# Substitutions in a nanobody designed against YigI

The starting design is a 126-residue nanobody that rests CDR2 and CDR3 on strands and adjoining loops of YigI, a medium/long-chain acyl-CoA thioesterase from Pseudomonadota. Every structure here is predicted, and every change in binding is a computed judgement of an interface, not a measurement.

Target: MSKTRIPFPIHIPFVEKLGLELHGFGHGHADLRVDLTEAHTNSWEVAHGGVVMTMLDVAMAHAARSAHAFEPGHRGGVATIEMKTSFMRPAQGQLRAVGKLLHKTATMAFCEAHLYDDSGELCAHASGTFKVLRGLPGRDGVKHTKAVTPPPDQP

Starting design: EVQLVESGGGLVQAGDSLRLSCTASGRTLSDASVAWFRQAPGKEREFVSVILWLILSTDYADSVRGRFSISADSAKNTVYLQMNSLKPEDTAVYYCAVNDGDLFRNPRRPENYDHWGQGTQVTVSS

The two are predicted to dock like this:
């Protein structure tokens, strides 16, 4: 069976454990999807707000990353500084989060994201601010994201 | 003026394959969403497939997933729909559509497309 998803450009254990799928990113945009399971739901049997927020955050972060994938030599990542989420409708079924880079500076990225259910209804919106990093200082020196996967082939 | 021309429709038997083409003039497709919709007699236009060219993402209606494949050729400014294992239920007029928009426009909604082709008939006999 043909698959449309691509591997994430970095190893993100939490995102992988939730079963989030990357279906494309580039040119300041990202497309994430998930098939909801019971493990994703809240007590009303719809997507838990934390899952929704994670999808929006990761979509915005990958939109920001996509701008750096086109700069020579850049192998860092982005870190969330803040985000605001509005939950407008219950989210059920297959969910899709689209992230969009609005503006970047040398060190910051400003993004927006929308989450849709499988009927195409807008269920949630977020805006966020991200720090652009070449490496993350750590206990034993500067940390880098795991090796970058090549961008997807153009059709 | 943006124009989209579909071709490749026809009459086939169940189980056969067809390839539809949609060629654009007046606009390059390299930053667009290009979709296929279909409309059977007496029914509403329904989403079939889309390619989100900017990020190379594709999507399919559940009824065609695994049987249909969308692709693009930027040199020819053309999008293709490969339709395999055709069923009588696939009988419809197939339209291609393009928007010039923001990926925030839901690509499954026909109201989010700015230009439409005239359509090509696909008829699948049992």
């Amino acid at each position: 069976m043909s698959k449309t998803r691509i591997p994430f450009p970095i190893h993100i254990p939490f995102v992988e454990k939730l079963g989030l799928e990357l279906h494309g990113f580039g040119h300041g945009h990202a497309d994430l999807r998930v098939d909801l399971t019971e493990a994703h739901t809240n007590s009303w049997e719809v997507a838990h707000g934390g899952v929704v927020m994670t999808m929006l955050d990761v979509a915005m972060a990958h939109a920001a990353r996509s701008a750096h994938a086109f700069e020579p030599g850049h192998r860092g990542g982005v870190a969330t500084i803040e985000m605001k989420t509005s939950f407008m409708r219950p989210a059920q079924g297959q969910l899709r989060a689209v992230g969009k880079l609005l503006h970047k500076t040398a060190t910051m990225a400003f993004c927006e994201a929308h989450l849709y259910d499988d009927s195409g209804e807008l269920c949630a919106h977020a805006s966020g601010t991200f720090k652009v990093l070449r490496g993350l200082p750590g206990r034993d020196g500067v940390k880098h994201t795991k090796a970058v996967t090549p961008p997807p082939d153009q059709p | 003026e943006v124009q989209l021309v579909e071709s490749g429709g026809g009459l086939v038997q169940a189980g056969d394959s067809l390839r539809l083409s949609c060629t654009a003039s007046g606009r390059t497709l390299s930053d667009a969403s290009v979709a296929w919709f279909r409309q059977a007699p007496g029914k509403e236009r329904e989403f079939v497939s889309v390619i989100l060219w900017l990020i190379l993402s594709t999507d399919y209606a559940d009824s065609v997933r695994g049987r249909f494949s969308i692709s693009a050729d930027s040199a020819k400014n053309t999008v293709y729909l490969q339709m395999n294992s055709l069923k009588p239920e696939d009988t419809a007029v197939y339209y291609c559509a393009v928007n010039d928009g923001d990926l925030f426009r839901n690509p499954r909604r026909p109201e989010n497309y700015d230009h439409w082709g005239q359509g090509t008939q696909v008829t699948v006999s049992s």

Numbering is sequential along each chain, not by an antibody scheme. In CDR2, Leu54 and Ile55 cover the target's Gly24 to His29 stretch, while Ser57, Thr58 and Asp59 engage its Arg33. In CDR3, Phe104 lies across the target's strands, and Asp102 and Arg109 form salt bridges with target Lys100 and Glu121. This design is the first running best.

## L56D, S57G and L103M

Binder Leu56 grazes target His23, Ser57 hydrogen-bonds to target His23, Asp31 and Arg33, and Leu103 rests on target His29 and Val98. The predicted binding call for this variant is a loss. No reliable pose emerges. Losing the serine hydroxyl may contribute, but no substitution is isolated, and the starting design stays.

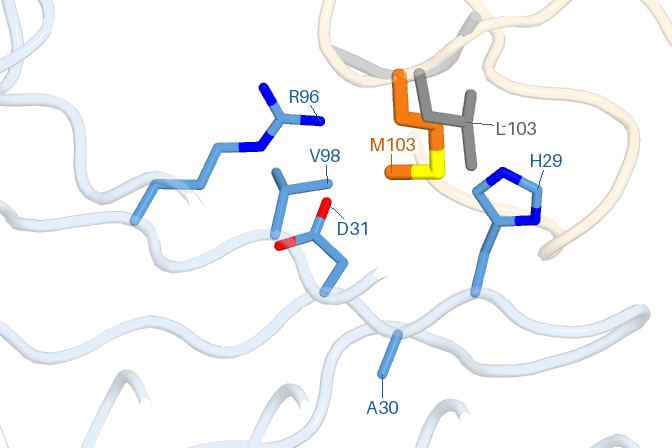
L103M near target His29 and Val98, with the old side chain gray, the new one orange and target residues blue. Each close-up shows one of several predicted models, with close polar atoms joined by dashes; only those that persist from model to model count as bonds in the text.

## R105F and N106H

Binder Arg105 has no consistent partner, while Asn106 contacts target Gly120. Per the model, the pair probably enhances recognition of the target, and it becomes the running best. The Phe105 backbone hydrogen-bonds to target Arg96 and Tyr116, and His106 stays against Gly120. Since the new bonds use the main chain, the pair may help by settling the loop's shape.

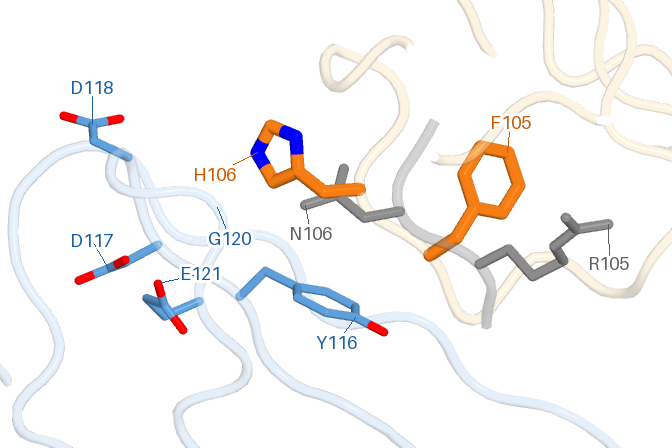
N106H and R105F near target Tyr116 and Gly120.

## T58V and D59Y

In the running best, Thr58 bonds to target Thr4 and Arg33, and Asp59 now only brushes Arg33. With both substitutions, the binder is predicted to bind about as before, so neither is kept. Tyr59 packs against target Met1, Asp31, Arg33 and Arg96, bonding to Asp31 and Arg96, but Val58 loses the threonine's hydrogen bonds. Gains and losses may cancel.

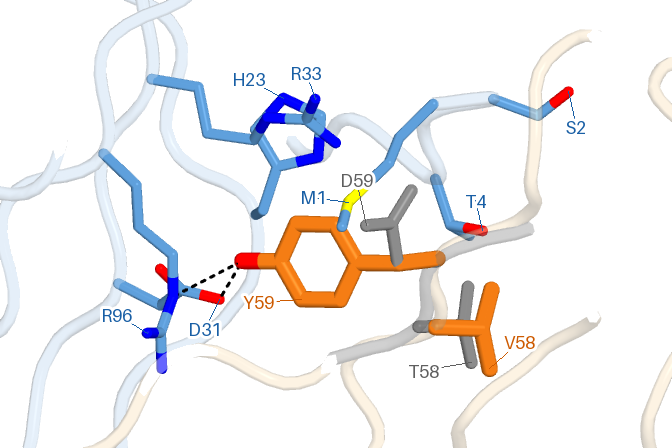
D59Y and T58V near target Thr4, Asp31, Arg33 and Arg96.

## L54R, S57G and L103R

Binder Leu54 lies against target His27 and His29, Leu103 against His29, and Ser57 bonds to the target's His23, Asp31 and Arg33. When you put these substitutions into the binder, predicted affinity falls sharply. The model cannot place the variant reliably, and it is dropped. Two positive charges may suit the histidine patch poorly, and the serine hydroxyl is gone too.

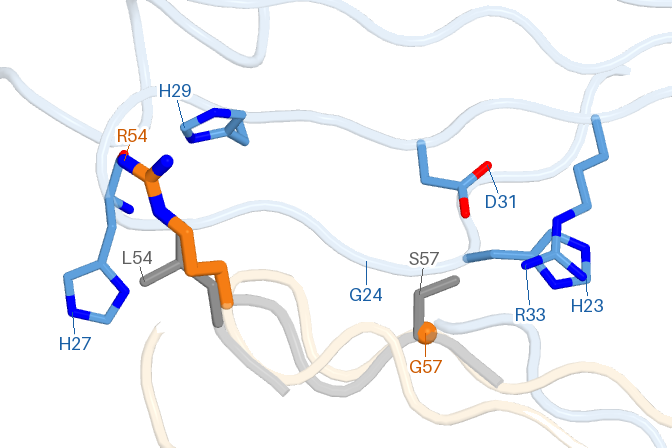
L54R and S57G laid onto the earlier design's pose, near target His27, His29 and Asp31.

## L52F, D59Y and R108K

Binder Leu52 skims target Asp31 and Arg96, Asp59 skims target Arg33, and Arg108 has no lasting contact. Introduced together, these substitutions greatly improve predicted binding and give the new running best. Phe52 packs against target Arg96, Tyr59 against Arg33, and Lys108 bonds to the target's Asp118 backbone. Aromatic faces suit arginine's flat, charged end, which may explain part of the gain. D59Y brought no net gain alongside T58V, so it cannot be credited alone.

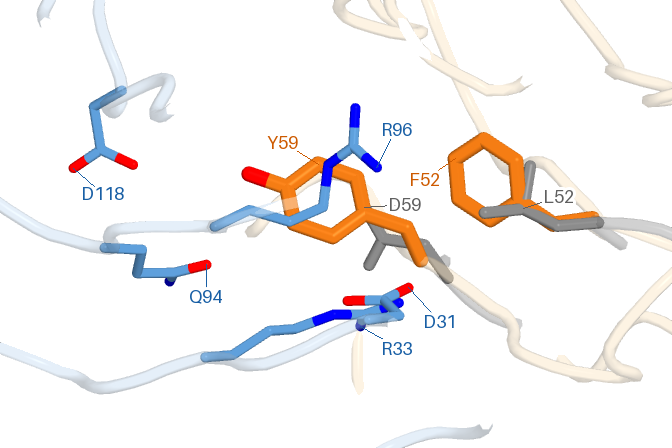
L52F and D59Y near target Arg33 and Arg96.

## L54A, I55T and F104Y

Binder Leu54 covers target His27 and His29, and Ile55 covers target Gly24 to Gly26. Phe104 touches the target's Val98, Lys100 and Glu112 to His114. The computed binding call is a large loss, leaving the running best unchanged. There is no dependable pose. CDR2 gives up nonpolar surface while a hydroxyl enters the closely surrounded 104 site, and either could be costly.

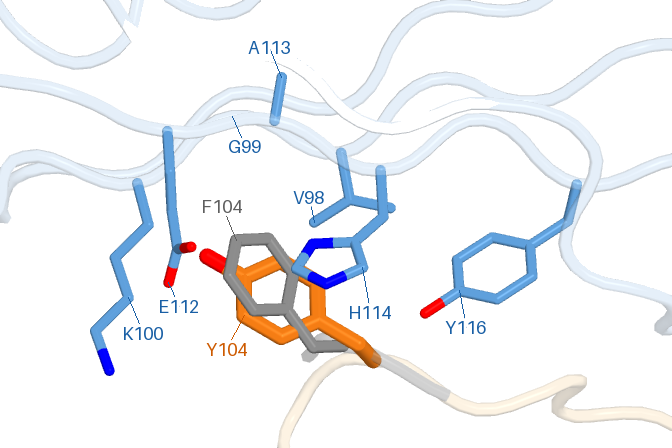
F104Y among target Val98, Lys100, Glu112 and His114.

## I55Y and T58Q

Binder Ile55 lies over target Gly24, Phe25 and Gly26, while Thr58 touches target Thr4 and bonds to Arg33 through its backbone. Per the model, the pair probably impairs recognition severely, and it is set aside. Tyr55 keeps target Gly24 but trades Phe25 and Gly26 for His29 and Asp31, and Gln58 leaves Thr4. The flat, glycine-rich stretch may fit a compact aliphatic group better than a long ring.

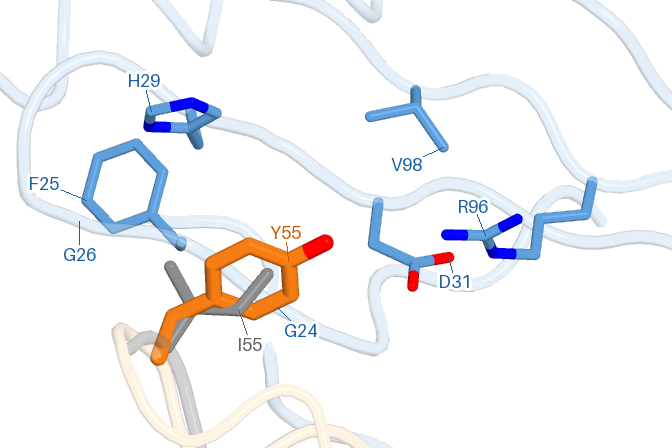
I55Y near target Gly24, Phe25, Gly26, His29 and Asp31.

## H106N and P107E

Binder His106 now packs against target Tyr116 and Gly120 and bonds to the Asp117 backbone, while Pro107 grazes target Arg96. With these substitutions, the binder is expected to bind far more loosely, so both are discarded. No convincing pose is found. Asparagine served at 106 in the starting design, so suspicion also falls on replacing a rigid proline with a negative charge near the target's acidic loop.

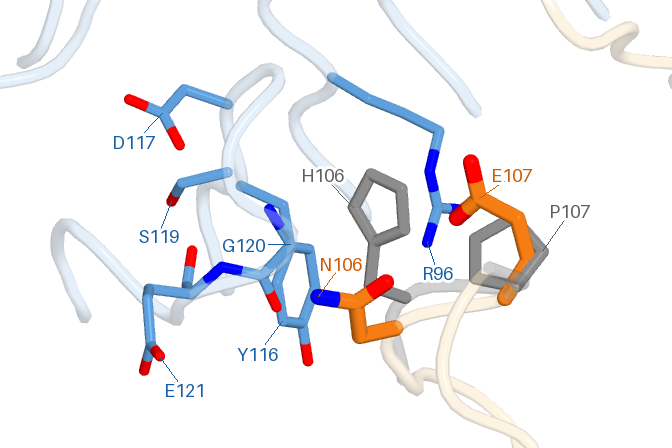
H106N and P107E laid onto the earlier design's pose, near target Tyr116, Asp117 and Glu121.

## L54K, Y59N and F105P

Binder Leu54 sits on target His27 and His29, Tyr59 on target Arg33, and the Phe105 backbone bonds to target Arg96 and Tyr116. When you make these substitutions, predicted affinity drops steeply, and the running best stands. The pose is uncertain. Proline has no backbone NH to donate, and two packing side chains turn polar, so several causes are plausible.

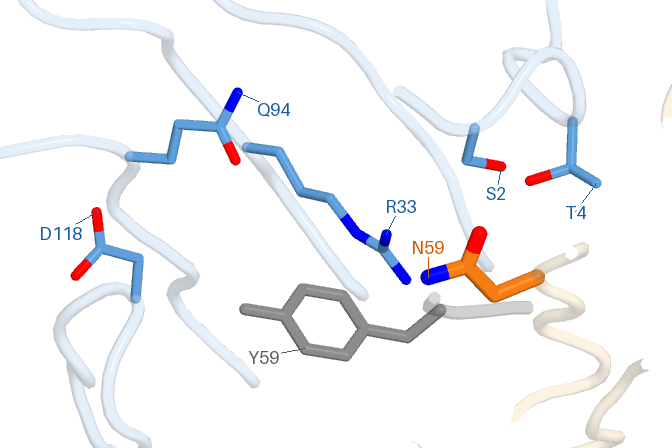
Y59N near target Thr4 and Arg33.

## S57A, T58P and L103Y

Binder Ser57 hydrogen-bonds to target Asp31, Thr58 contacts target Thr4 and Arg33, and Leu103 meets target His29. Together the substitutions badly impair modelled binding and are not retained. Pro58 and Tyr103 keep the old partners, but Ala57 only packs against target Asp31, and binder Leu54 slips off His29. An aspartate left without its hydroxyl partner may account for some of the loss.

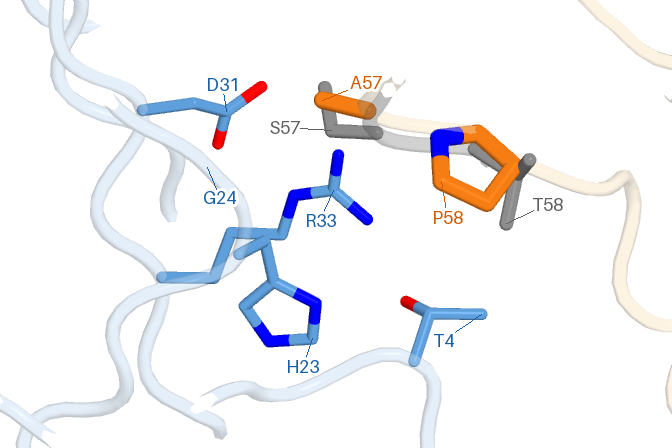
S57A and T58P near target Thr4, Asp31 and Arg33.

## L54Y, F104H and F105W

Binder Leu54 contacts target His27 and His29, Phe104 spans the target's Val98 to His114 patch, and Phe105 bonds through its backbone to target Arg96 and Tyr116. The predicted binding call is a heavy loss, and nothing carries forward. The variant has no trustworthy pose. Histidine is smaller and more polar than phenylalanine, and the other two rings add bulk; any could disturb the fit.

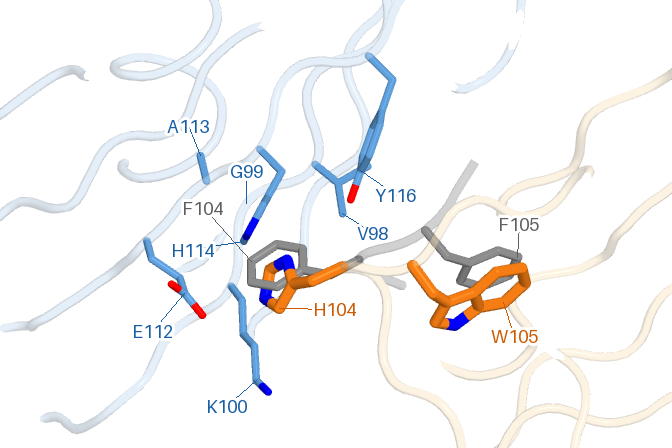
F104H and F105W near target Val98, His114 and Tyr116.

## F104Y and P107N

Binder Phe104 is bordered by target Val98, Lys100 and Glu112 to His114, whereas Pro107 hardly reaches target Arg96. Per the model, this pair probably weakens recognition greatly, so it is rejected. Placement is again unreliable. The tyrosine hydroxyl may lack room, or the loop may need its proline.

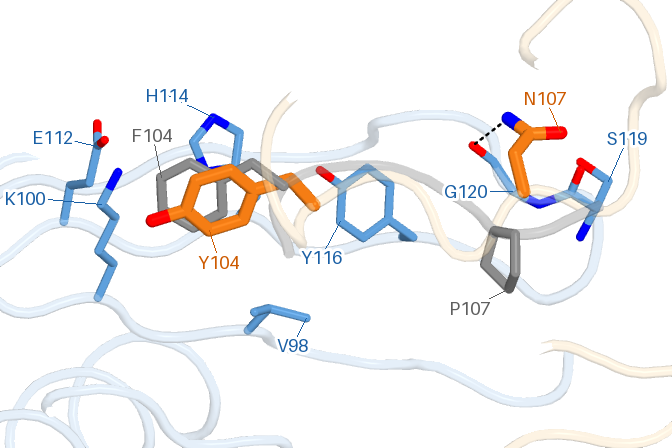
F104Y and P107N near target Lys100, His114 and Gly120.

## F52Y, L54I and Y59F

Binder Phe52 rests on target Arg96, Leu54 on target His27 and His29, and Tyr59 on target Arg33. With these conservative substitutions, the binder is predicted to bind much more loosely, and the running best remains. Tyr52 adds a hydrogen bond to target Arg96 and Phe59 keeps Arg33, but Ile54 loses His29 and binder Lys108 releases target Asp118. These modest shifts do not readily explain so large a loss.

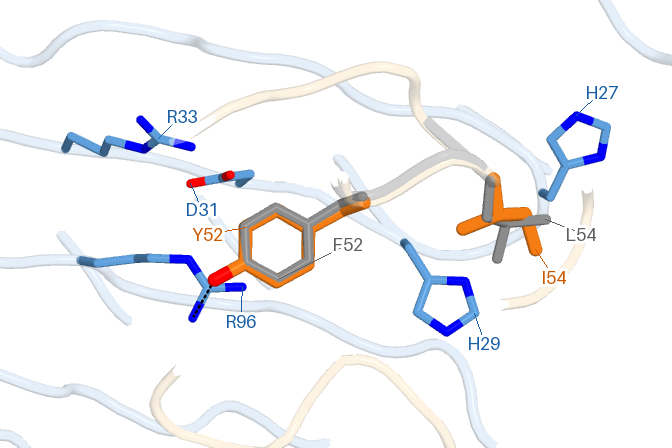
F52Y and L54I near target His27, His29 and Arg96.

## L103P, F104Y and F105Y

Binder Leu103 touches target His29, Phe104 covers the patch around target Val98, and Phe105 makes backbone bonds to target Arg96 and Tyr116. When you put all three substitutions in, computed affinity plunges, and the variant is abandoned. No firm pose results. Proline may distort this closely bonded segment, and F104Y again accompanies a large loss, though never alone.

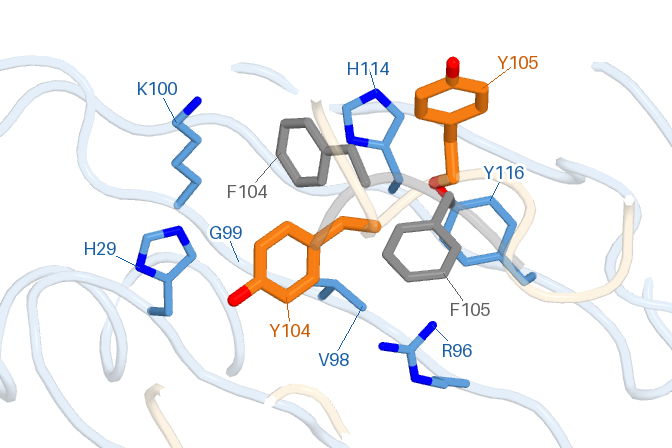
F104Y and F105Y near target Arg96, Val98 and Tyr116.

## L56S and T58Y

Binder Leu56 grazes target His23, while Thr58 touches target Thr4 and bonds to Arg33 through its backbone. Introduced together, the substitutions improve predicted binding and become the running best. Ser56 remains peripheral, Tyr58 keeps only the backbone bond, and binder Ser57 regains hydrogen bonds to target His23 and Arg33. Those bonds also returned with I55Y and T58Q, so they cannot be the whole explanation. Replacing a largely unused leucine with a polar residue may help.

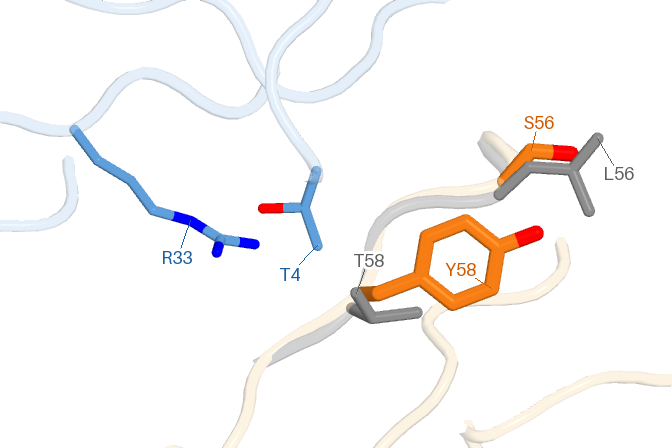
T58Y and L56S, with target Thr4 and Arg33.

## P107G and K108R

Binder Pro107 brushes target Arg96, while Lys108 bonds to the target's Asp118 backbone and touches Ser119. The modelled binding call is a large loss, so neither substitution stays. Arg108 keeps those contacts and adds target Gly120, while Gly107 has none. Binder Leu54, Ser57 and Tyr59 each lose packing, suggesting that a more flexible CDR3 may shift the whole nanobody.

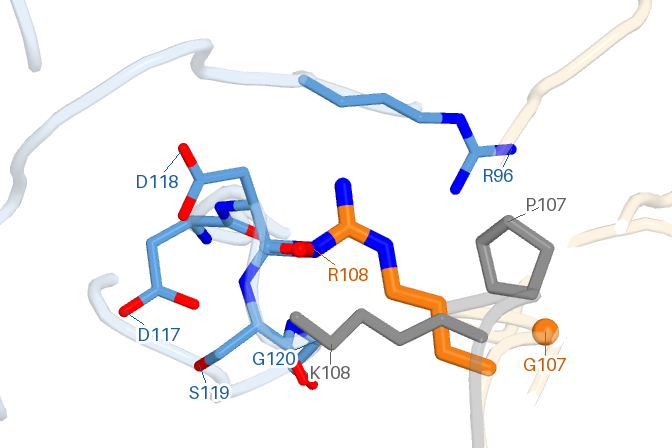
K108R and P107G near target Arg96, Asp118, Ser119 and Gly120.

## Y58R, L103R and F105W

Binder Tyr58 makes a backbone bond to target Arg33. Leu103 touches target His29 and, like Phe105, now bonds through its backbone to target Arg96. Per the model, this variant probably damages recognition severely, and it is not adopted. Its pose is unresolved. The new arginines may be repelled by the target's own, though the bulky tryptophan could also interfere.

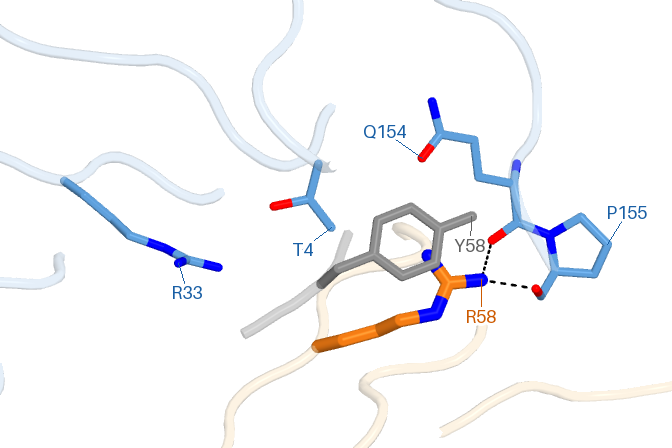
Y58R near target Thr4 and Arg33.

## F104L and H106F

Binder Phe104 packs across target Val98, Lys100 and Glu112 to His114, and His106 contacts target Tyr116, Asp117 and Gly120. With this pair, the binder is expected to bind far more weakly, and the running best holds. No credible pose appears. Leucine offers no broad ring face, and phenylalanine cannot replace histidine's side-chain hydrogen bonding; both may matter.

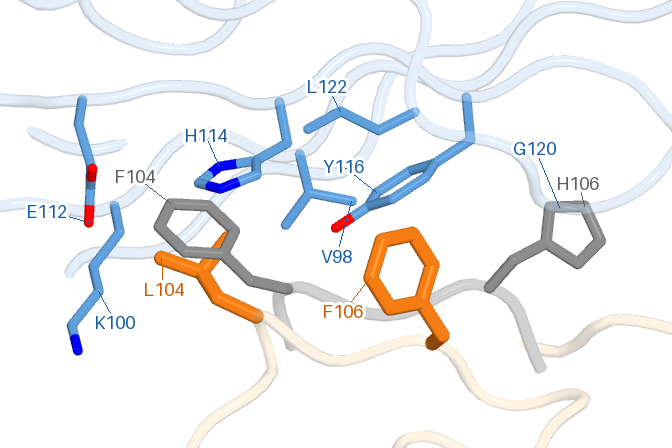
F104L and H106F near target Val98, His114, Tyr116 and Gly120.

## The final design and what YigI wants

The best design overall carries L52F, L56S, T58Y, D59Y, R105F, N106H and R108K. Its interface is confidently modelled, and its predicted binding is far better than the starting design's.

Final design: EVQLVESGGGLVQAGDSLRLSCTASGRTLSDASVAWFRQAPGKEREFVSVIFWLISSYYYADSVRGRFSISADSAKNTVYLQMNSLKPEDTAVYYCAVNDGDLFFHPKRPENYDHWGQGTQVTVSS

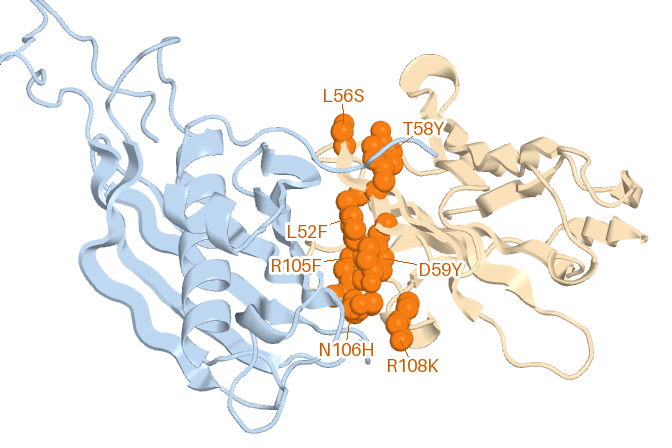
The final complex, with the target pale blue, the binder pale orange and side chains that differ from the start as orange spheres.

Because substitutions always came in groups, preferences at single positions are inferences. In CDR2, the predictions favor aliphatic Leu54 and Ile55 over the target's Gly24 to His29 stretch, and a Ser57 hydroxyl beside target Asp31. They favor Phe52 and Tyr59 against target Arg96 and Arg33, with Ser56 and Tyr58 as a pair.

In CDR3, they favor Phe104 on the patch around target Val98 and His114, flanked by Leu103 and Phe105, whose backbones bond to the target. His106 and Lys108 supply hydrogen bonds to the backbone of target Asp117 and Asp118, and Pro107 probably holds the loop's shape. The salt bridges from binder Asp102 and Arg109 remain, though neither position was varied.

The predictions argue against positive charges at binder 54 or 103, removing the hydroxyl at 57, and replacing Pro107. They also disfavor changing Phe104: every variant that does so, even to tyrosine, loses a reliable pose.